# Editing a nanobody against an Escherichia coli FaeA/PapI family transcriptional regulator

Target, the FaeA/PapI family regulator: MKDVYNEIIIFISCQKNERKVEFLRKREIADAIGLTIYQTRSCLEALCSLGIVEKINTGKRISGVWGLR

Starting nanobody, numbered sequentially along its chain: QVQLVESGGGVVQTGDSLMLSCTVSGHTSSILYTGWFRQTPRKQREFVAAILSLSGLTIYGNSVKGRFTVSRDNAKNMVYLRMNSLKPEDTAVYFCAVLVPTPGRYFTLDDPSYWGQGTQVTVSS

Computed backbone of the complex, before any changes:
């Protein structure tokens, strides 16, 4: 799934560069790329373990947001 | 080794439509995205639009969103830019570009690997 990882990275980078949005919710990424929420979580966790993205928790019981490290 | 050839540029009037084409050849199987950029004499090169190879996701710069459409024909190895509602500020040299990913590297829309020669678009008032 390396191409899917690359496309997630590009999408996040595009939101940062074009819209000045540095962090995105998991659902936004899933909807843009055409993945399920489950697939997107798996990809984001893998990218996080590789040090490419980071997760920021926005509060208790609230889904975090993800951005490029 | 990817080769890119743009076509379809020309002189048009404000409000007109124009379609640019990009023929993509060579080692195309590793392309992450194909995109369009434009350059005017007074400004830095500006991102216009791109299409991601796997998902088919299209991405647009803010200045062209809603007016321009990027599309592809994979059977012909072609990528297109349909430009509607053209304005004088769209006057530029338009370049087709692709990104081929390299290991261990961050990928962004602003660092394509290969570029075409460019095609001039001039929009008269």
């Amino acid at each position: 799934m390396k191409d899917v990882y690359n496309e997630i990275i590009i999408f996040i980078s595009c939101q940062k560069n074009e819209r000045k949005v540095e962090f995105l919710r998991k659902r936004e990424i899933a909807d843009a790329i055409g993945l399920t929420i489950y697939q997107t979580r798996s990809c984001l966790e893998a990218l996080c373990s590789l040090g490419i993205v980071e997760k920021i928790n926005t509060g208790k019981r609230i889904s975090g947001v993800w951005g490029l490290r | 080794q990817v080769q890119l050839v743009e076509s379809g540029g020309g002189v048009v009037q404000t409000g007109d439509s124009l379609m640019l084409s990009c023929t993509v050849s060579g080692h195309t199987s590793s392309i992450l995205y194909t995109g369009w950029f434009r350059q005017t004499p007074r400004k830095q090169r500006e991102f216009v639009a791109a299409i991601l190879s796997l998902s088919g996701l299209t991405i647009y710069g803010n200045s062209v969103k809603g007016r321009f459409t990027v599309s592809r024909d994979n059977a012909k190895n072609m990528v297109y830019l349909r430009m509607n509602s053209l304005k004088p500020e769209d006057t530029a040299v338009y370049f087709c570009a692709v990104l081929v990913p390299t290991p261990g590297r961050y990928f962004t829309l602003d660092d394509p690997s290969y570029w075409g020669q460019g095609t001039q678009v001039t929009v008269s008032s």

Every structure and change in binding described here is a computed prediction, not a measurement.

## Ile59Asn

Q: Is the Ile59Asn candidate predicted to gain or lose affinity compared with the starting design, the first baseline?

A: It loses a great deal of predicted affinity and is dropped. Ile59, in the binder's CDR2, rests against target Cys14. With asparagine there, no reliable binding pose emerges. A polar amide is probably a poor substitute for a hydrocarbon side chain beside the largely nonpolar cysteine.

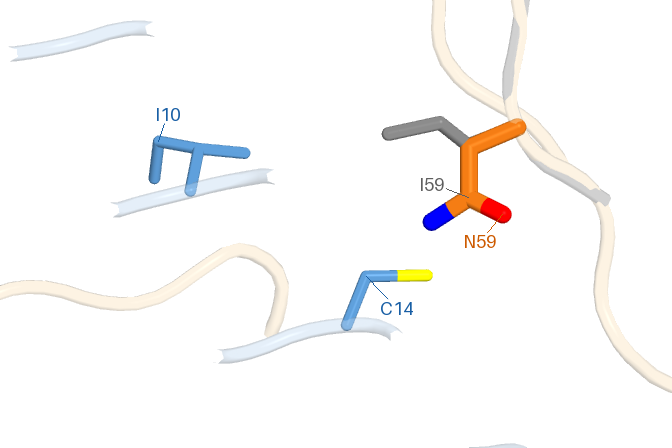
Ile59Asn laid onto the baseline's pose, with the old side chain gray, the new one orange, and target Ile10 and Cys14 blue. In every panel, a dashed line is a polar contact in that particular model; the discussion ignores those that don't recur across predictions.

## Leu52Gly

Q: Would Leu52Gly hurt the binder's modelled grip on the target?

A: Yes, it is predicted to weaken binding severely, so the baseline stands. Leu52 in CDR2 lies against target Glu7 and Ile10, whereas the glycine candidate cannot be placed with confidence. Removing the side chain likely leaves a gap against the target helix and may also loosen the loop.

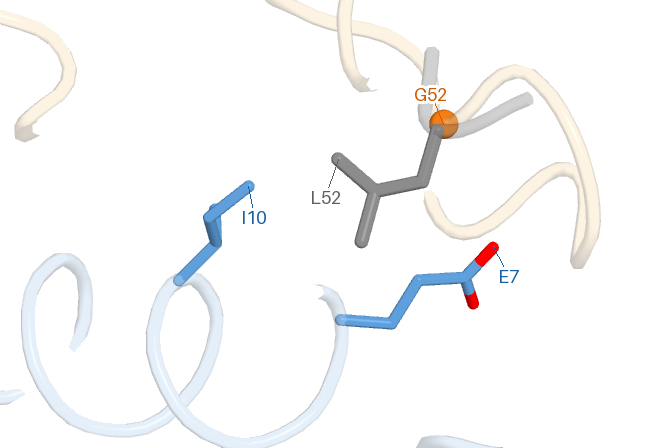
Leu52Gly beside target Glu7 and Ile10.

## Tyr106Met

Q: Does Tyr106Met sacrifice predicted binding strength?

A: No, computed strength is about the same, and the baseline is kept. Tyr106 in CDR3 touches target Ile52 and Leu68, while methionine finds no lasting partner. Elsewhere, binder Leu32 picks up target Glu7 and binder Phe107 picks up target Ile9. Either these contacts compensate or the ring contributes little.

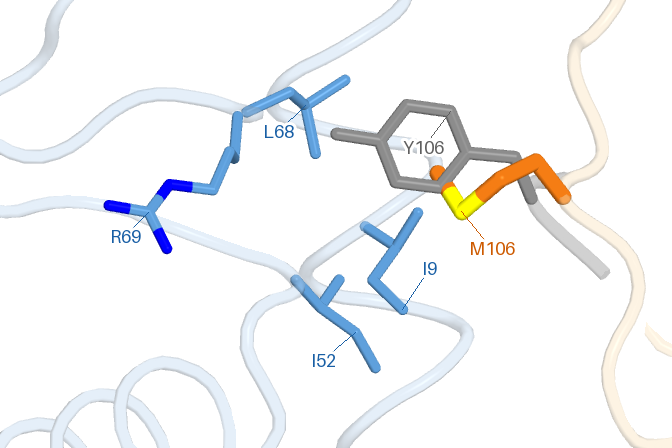
Tyr106Met with target Ile9, Ile52, Leu68 and Arg69.

## Ser55Lys

Q: Does Ser55Lys gain or lose modelled affinity relative to the baseline?

A: It loses modelled affinity and is set aside. Ser55 in CDR2 hydrogen-bonds to target Glu7 through both backbone and side chain, and touches target Ile33. Lysine only leans on target Gly34. Binder Ser53 also loses its backbone bond to Glu7, and new contacts from binder Phe47 and Asn62 to target Glu18 apparently cannot make up the difference. Despite its complementary charge, lysine seems too large to sit where serine does.

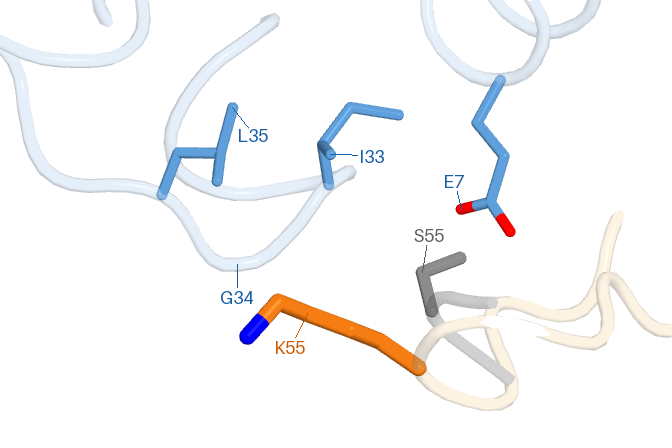
Ser55Lys with target Glu7, Ile33, Gly34 and Leu35.

## Leu54Arg

Q: Would Leu54Arg loosen the binder's predicted hold?

A: No, it is expected to improve it, and this candidate becomes the baseline. Leu54 in CDR2 lies along target Asp3, Val4 and Glu7, with a backbone hydrogen bond to Glu7. Arginine retains all of this, adding a salt bridge to Glu7 and a hydrogen bond to the backbone of target Ile33. Binder Asn62 also gains a backbone bond to target Glu18. Arginine's long stem plausibly stands in for leucine while its positive tip suits the acidic patch.

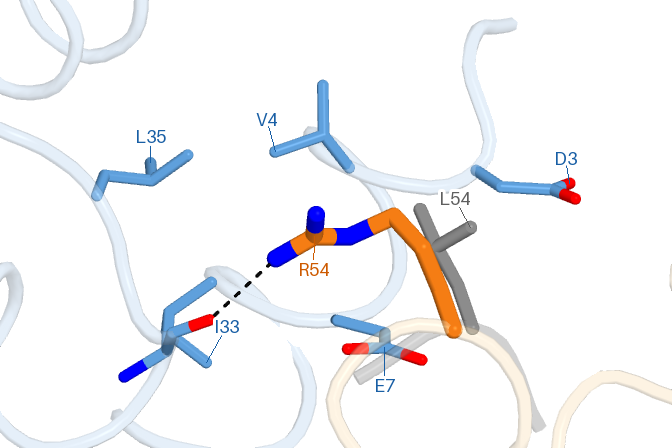
Leu54Arg with target Asp3, Val4, Glu7 and Ile33.

## Ser55His

Q: Does Ser55His give up computed binding strength?

A: Yes, the predicted loss is large, and serine stays. Binder Ser55 bonds to target Glu7 and sits against target Ile33, but histidine yields no trustworthy pose. As with lysine, the likely trouble is a bulky group displacing a small hydroxyl that bonds at close range.

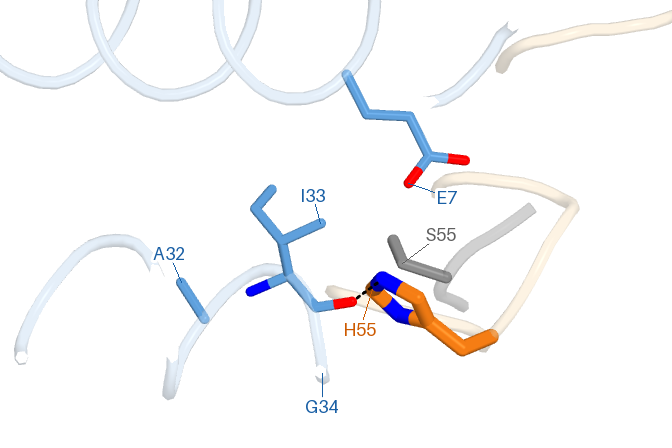
Ser55His with target Glu7, Ala32, Ile33 and Gly34.

## Ser53Asp

Q: Is affinity expected to rise or fall with Ser53Asp?

A: It is expected to fall, so the edit is dropped. Ser53 in CDR2 offers a backbone hydrogen bond to target Glu7, which aspartate only grazes. Binder Ser55 slips off target Ile33, although CDR3 gains contacts with target Tyr5, Asn6 and Ser13. Repulsion between the new carboxylate and Glu7 is a reasonable explanation.

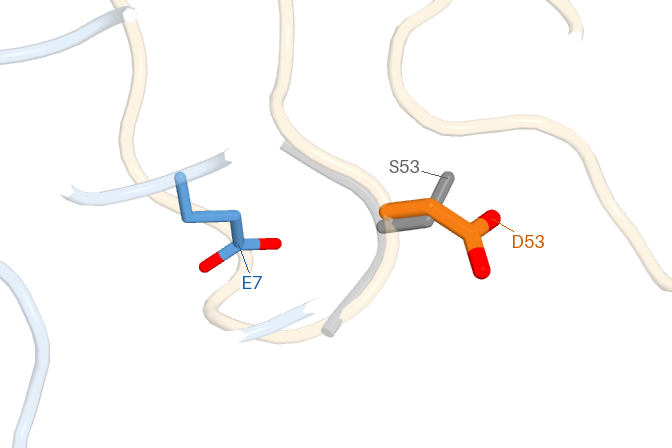
Ser53Asp beside target Glu7.

## Leu32Gln

Q: Would Leu32Gln weaken the modelled grip?

A: No, binding is predicted to hold roughly steady, and the baseline is unchanged. Leu32 in CDR1 contacts target Asn6 and Ile10. Glutamine stays against Asn6 and hydrogen-bonds to it, but leaves Ile10. Binder Phe47 gains target Glu18, while binder Asn62 loses a bond to that residue's backbone and binder Ser55 loses target Ile33. The trades appear to cancel.

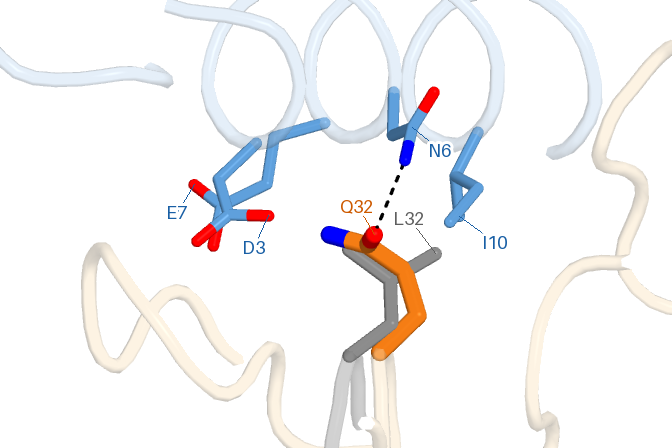
Leu32Gln with target Asp3, Asn6, Glu7 and Ile10.

## Leu57Thr

Q: Does Leu57Thr cost predicted binding strength?

A: No, predicted strength improves, and Thr57 joins Arg54 in the baseline. Leu57 in CDR2 rests on target Phe11 and Ala32. Threonine exchanges that packing for a hydrogen bond to the Ala32 backbone, suggesting that a small polar group suits this helix end. Binder Phe47, Tyr106 and Thr108 also gain contacts with target Glu18, Tyr5 and Ser13, respectively, while binder Asn62 loses a bond to the Glu18 backbone. Some of the benefit may come from this wider settling.

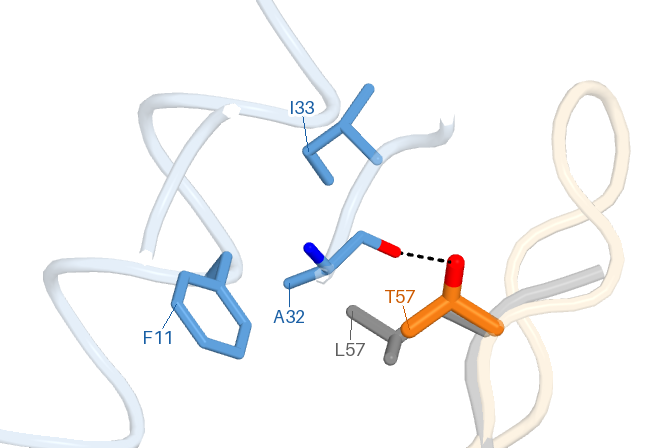
Leu57Thr with target Phe11, Ala32 and Ile33.

## Thr108Asn

Q: Does the Thr108Asn candidate gain or lose computed affinity?

A: Computed affinity drops sharply, and the edit is rejected. Thr108 in CDR3 sits against target Ser13, whereas asparagine makes no consistent contact. Binder Tyr106 leaves target Tyr5 as binder Phe107 meets target Asn6. Threonine's compact, branched shape may help set the arrangement of this loop.

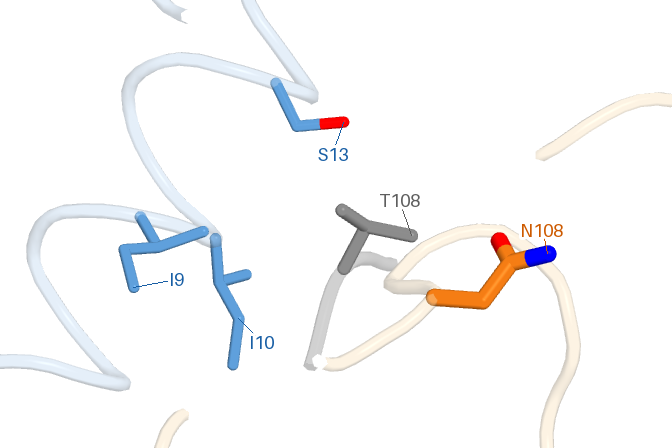
Thr108Asn with target Ile9, Ile10 and Ser13.

## Tyr106Phe

Q: Would Tyr106Phe hurt predicted binding?

A: No, modelled binding stays about level, and tyrosine is retained. In this baseline, binder Tyr106 lies against target Tyr5, Ile9 and Ile52. Phenylalanine keeps those partners and adds target Leu50. The hydroxyl seems dispensable on this mostly hydrophobic patch, and the extra contact brings no clear benefit.

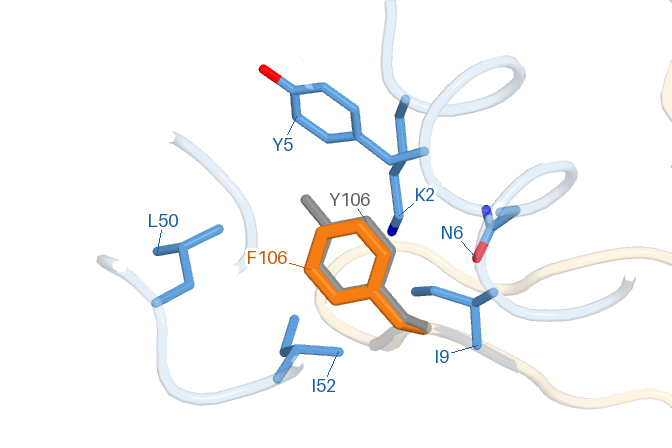
Tyr106Phe with target Tyr5, Ile9, Leu50 and Ile52.

## Pro103Ser

Q: Does Pro103Ser sacrifice modelled strength?

A: No, strength is predicted to be largely preserved, and the baseline stands. Neither proline nor serine at this CDR3 position engages the target consistently, which may explain the tolerance. A hydrogen bond from binder Asp110 to target Asn17 disappears without evident cost.

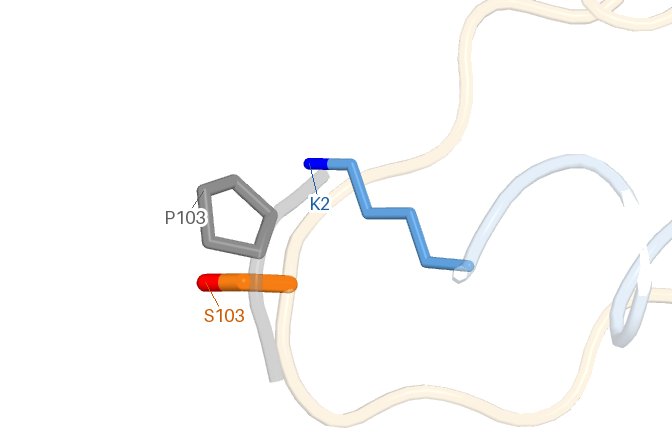
Pro103Ser with target Lys2.

## Thr108Ser

Q: Is Thr108Ser predicted to gain or lose affinity against the baseline?

A: It is predicted to lose heavily, so threonine stays. Serine keeps the hydroxyl but lacks the methyl group, and it merely brushes target Ile10 instead of resting on target Ser13. Binder Tyr106 leaves target Tyr5 and Ile9, while binder Phe107 gains target Asn6, Ile9 and Ile10. A hydroxyl alone appears insufficient, again pointing to threonine's branched shape.

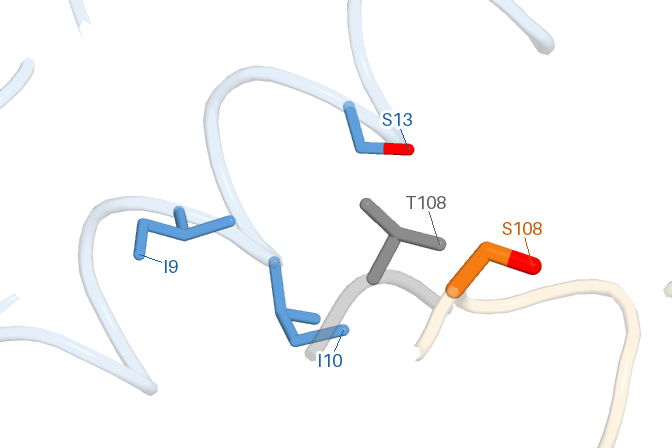
Thr108Ser with target Ile9, Ile10 and Ser13.

## Leu99Ile

Q: Would Leu99Ile weaken the computed hold on the target?

A: No, binding is expected to stay much the same, and the edit is not adopted. Both isomers at this CDR3 position only skim target Ile10, so moving the branch probably matters little. Elsewhere, binder Leu32 reaches target Asp3, the backbone of binder Arg105 bonds to target Lys2, and binder Lys65 is no longer near the like-charged target Arg19. These changes look helpful, yet bring no clear predicted gain.

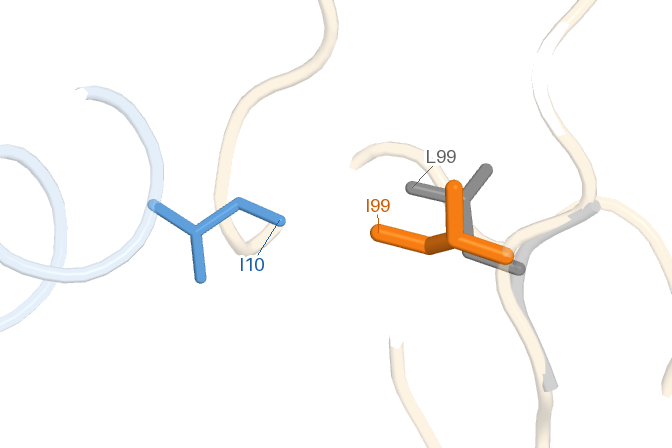
Leu99Ile beside target Ile10.

## Thr108Arg

Q: Does Thr108Arg give up predicted binding strength?

A: Yes, much of the predicted strength goes, and the baseline is kept. Arginine loses threonine's contact with target Ser13 and finds no stable replacement. Binder Phe107 gains target Asn6, but binder Tyr106 leaves target Tyr5 and Ile9, and binder Asp110 loses its bond to target Asn17. A long, charged side chain seems no better able to mimic threonine than asparagine or serine.

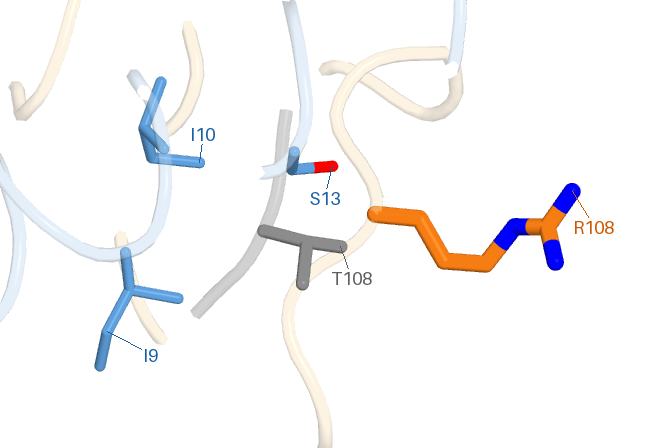
Thr108Arg with target Ile9, Ile10 and Ser13.

## Leu32Ile

Q: Does Leu32Ile gain or lose modelled affinity?

A: It gains modelled affinity and enters the baseline alongside Arg54 and Thr57. Leucine at this CDR1 position touches target Asn6 and Ile10, and isoleucine keeps only Asn6. Binder Leu99 now settles on Ile10 and binder Phe107 on Asn6. Meanwhile, binder Tyr106 leaves target Tyr5 and Ile9, and binder Thr108 leaves target Ser13.

Branching nearer the backbone may help CDR1 and CDR3 fit together, but the contacts do not clearly explain the gain. They also suggest that losing Ser13 cannot alone account for the Thr108 results.

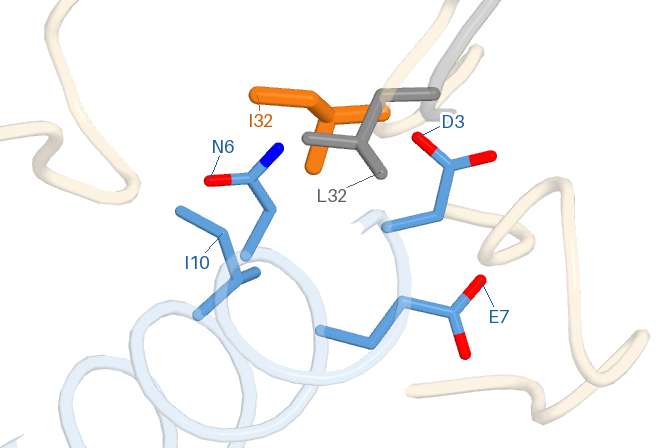
Leu32Ile with target Asp3, Asn6, Glu7 and Ile10.

## Leu52Val

Q: Would Leu52Val hurt the predicted grip?

A: Yes, binding is predicted to weaken greatly, and leucine stays. Binder Leu52 spans target Glu7 and Ile10, while the valine candidate has no dependable pose. Valine is hydrophobic too, but shorter and differently branched, so reach and shape probably matter here.

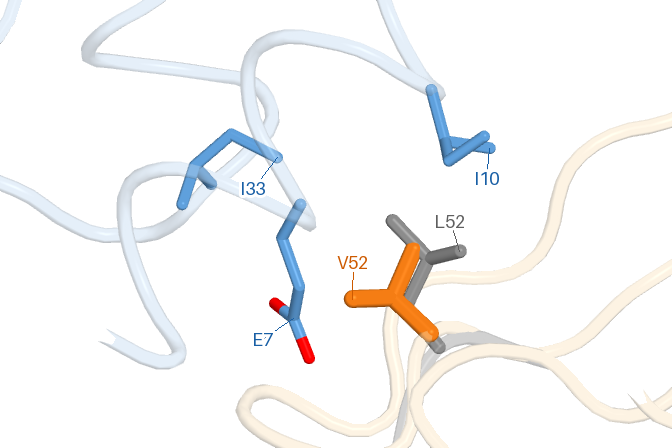
Leu52Val laid onto the baseline's pose, with target Glu7, Ile10 and Ile33.

## Leu52Ala

Q: Does Leu52Ala sacrifice computed binding strength?

A: Yes, computed strength falls steeply, and the edit is discarded. Alanine still touches target Glu7 but misses target Ile10. Binder Ser53 and Arg54 lose their backbone bonds to Glu7, and Arg54 leaves target Asp3. New contacts from binder Ile32, Tyr33 and Tyr106 to target Asp3, Glu7 and Ile9, respectively, do not rescue it. Together with glycine and valine, this suggests that leucine both covers Ile10 and positions CDR2 for hydrogen bonding.

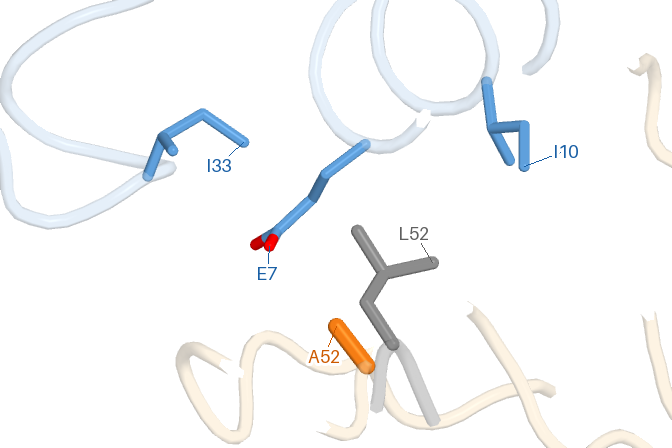
Leu52Ala with target Glu7, Ile10 and Ile33.

## Leu32Ile, Leu54Arg and Leu57Thr together

The best design carries these three edits and is predicted to bind far better than the starting nanobody, with a confidently modelled interface.

Final sequence: QVQLVESGGGVVQTGDSLMLSCTVSGHTSSIIYTGWFRQTPRKQREFVAAILSRSGTTIYGNSVKGRFTVSRDNAKNMVYLRMNSLKPEDTAVYFCAVLVPTPGRYFTLDDPSYWGQGTQVTVSS

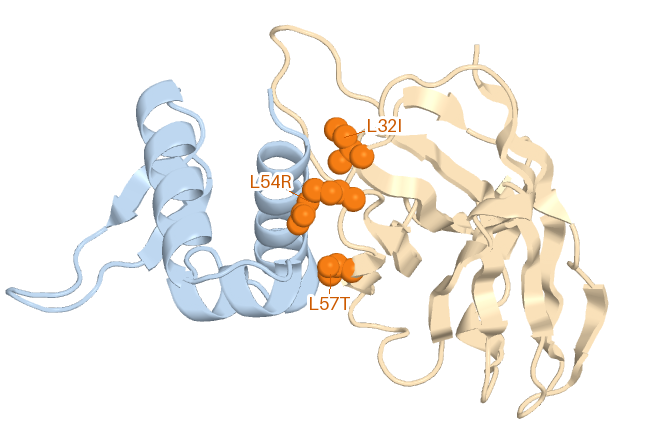
The final complex, with the target pale blue, the binder pale orange, and the Leu32Ile, Leu54Arg and Leu57Thr side chains as orange spheres.

## What this target wants from a binder

The predictions favor a CDR2 built around target Glu7, which accepts backbone hydrogen bonds from binder residues 53 to 55. They prefer a full-length leucine at 52 against target Ile10, arginine at 54 for packing and a salt bridge, and a small serine at 55. Nearby, they favor threonine at 57 bonding to the backbone of target Ala32, and hydrophobic isoleucine at 59 against target Cys14.

In the other loops, the predictions favor side chains branched near the backbone: isoleucine at binder position 32 and threonine at 108, though the reasons are less certain. Binder positions 99, 103 and 106 tolerate the replacements tried without improving.

The binder edits they argue against are shortening Leu52, placing negative charge at 53, enlarging Ser55, putting a polar amide at 59 and replacing Thr108.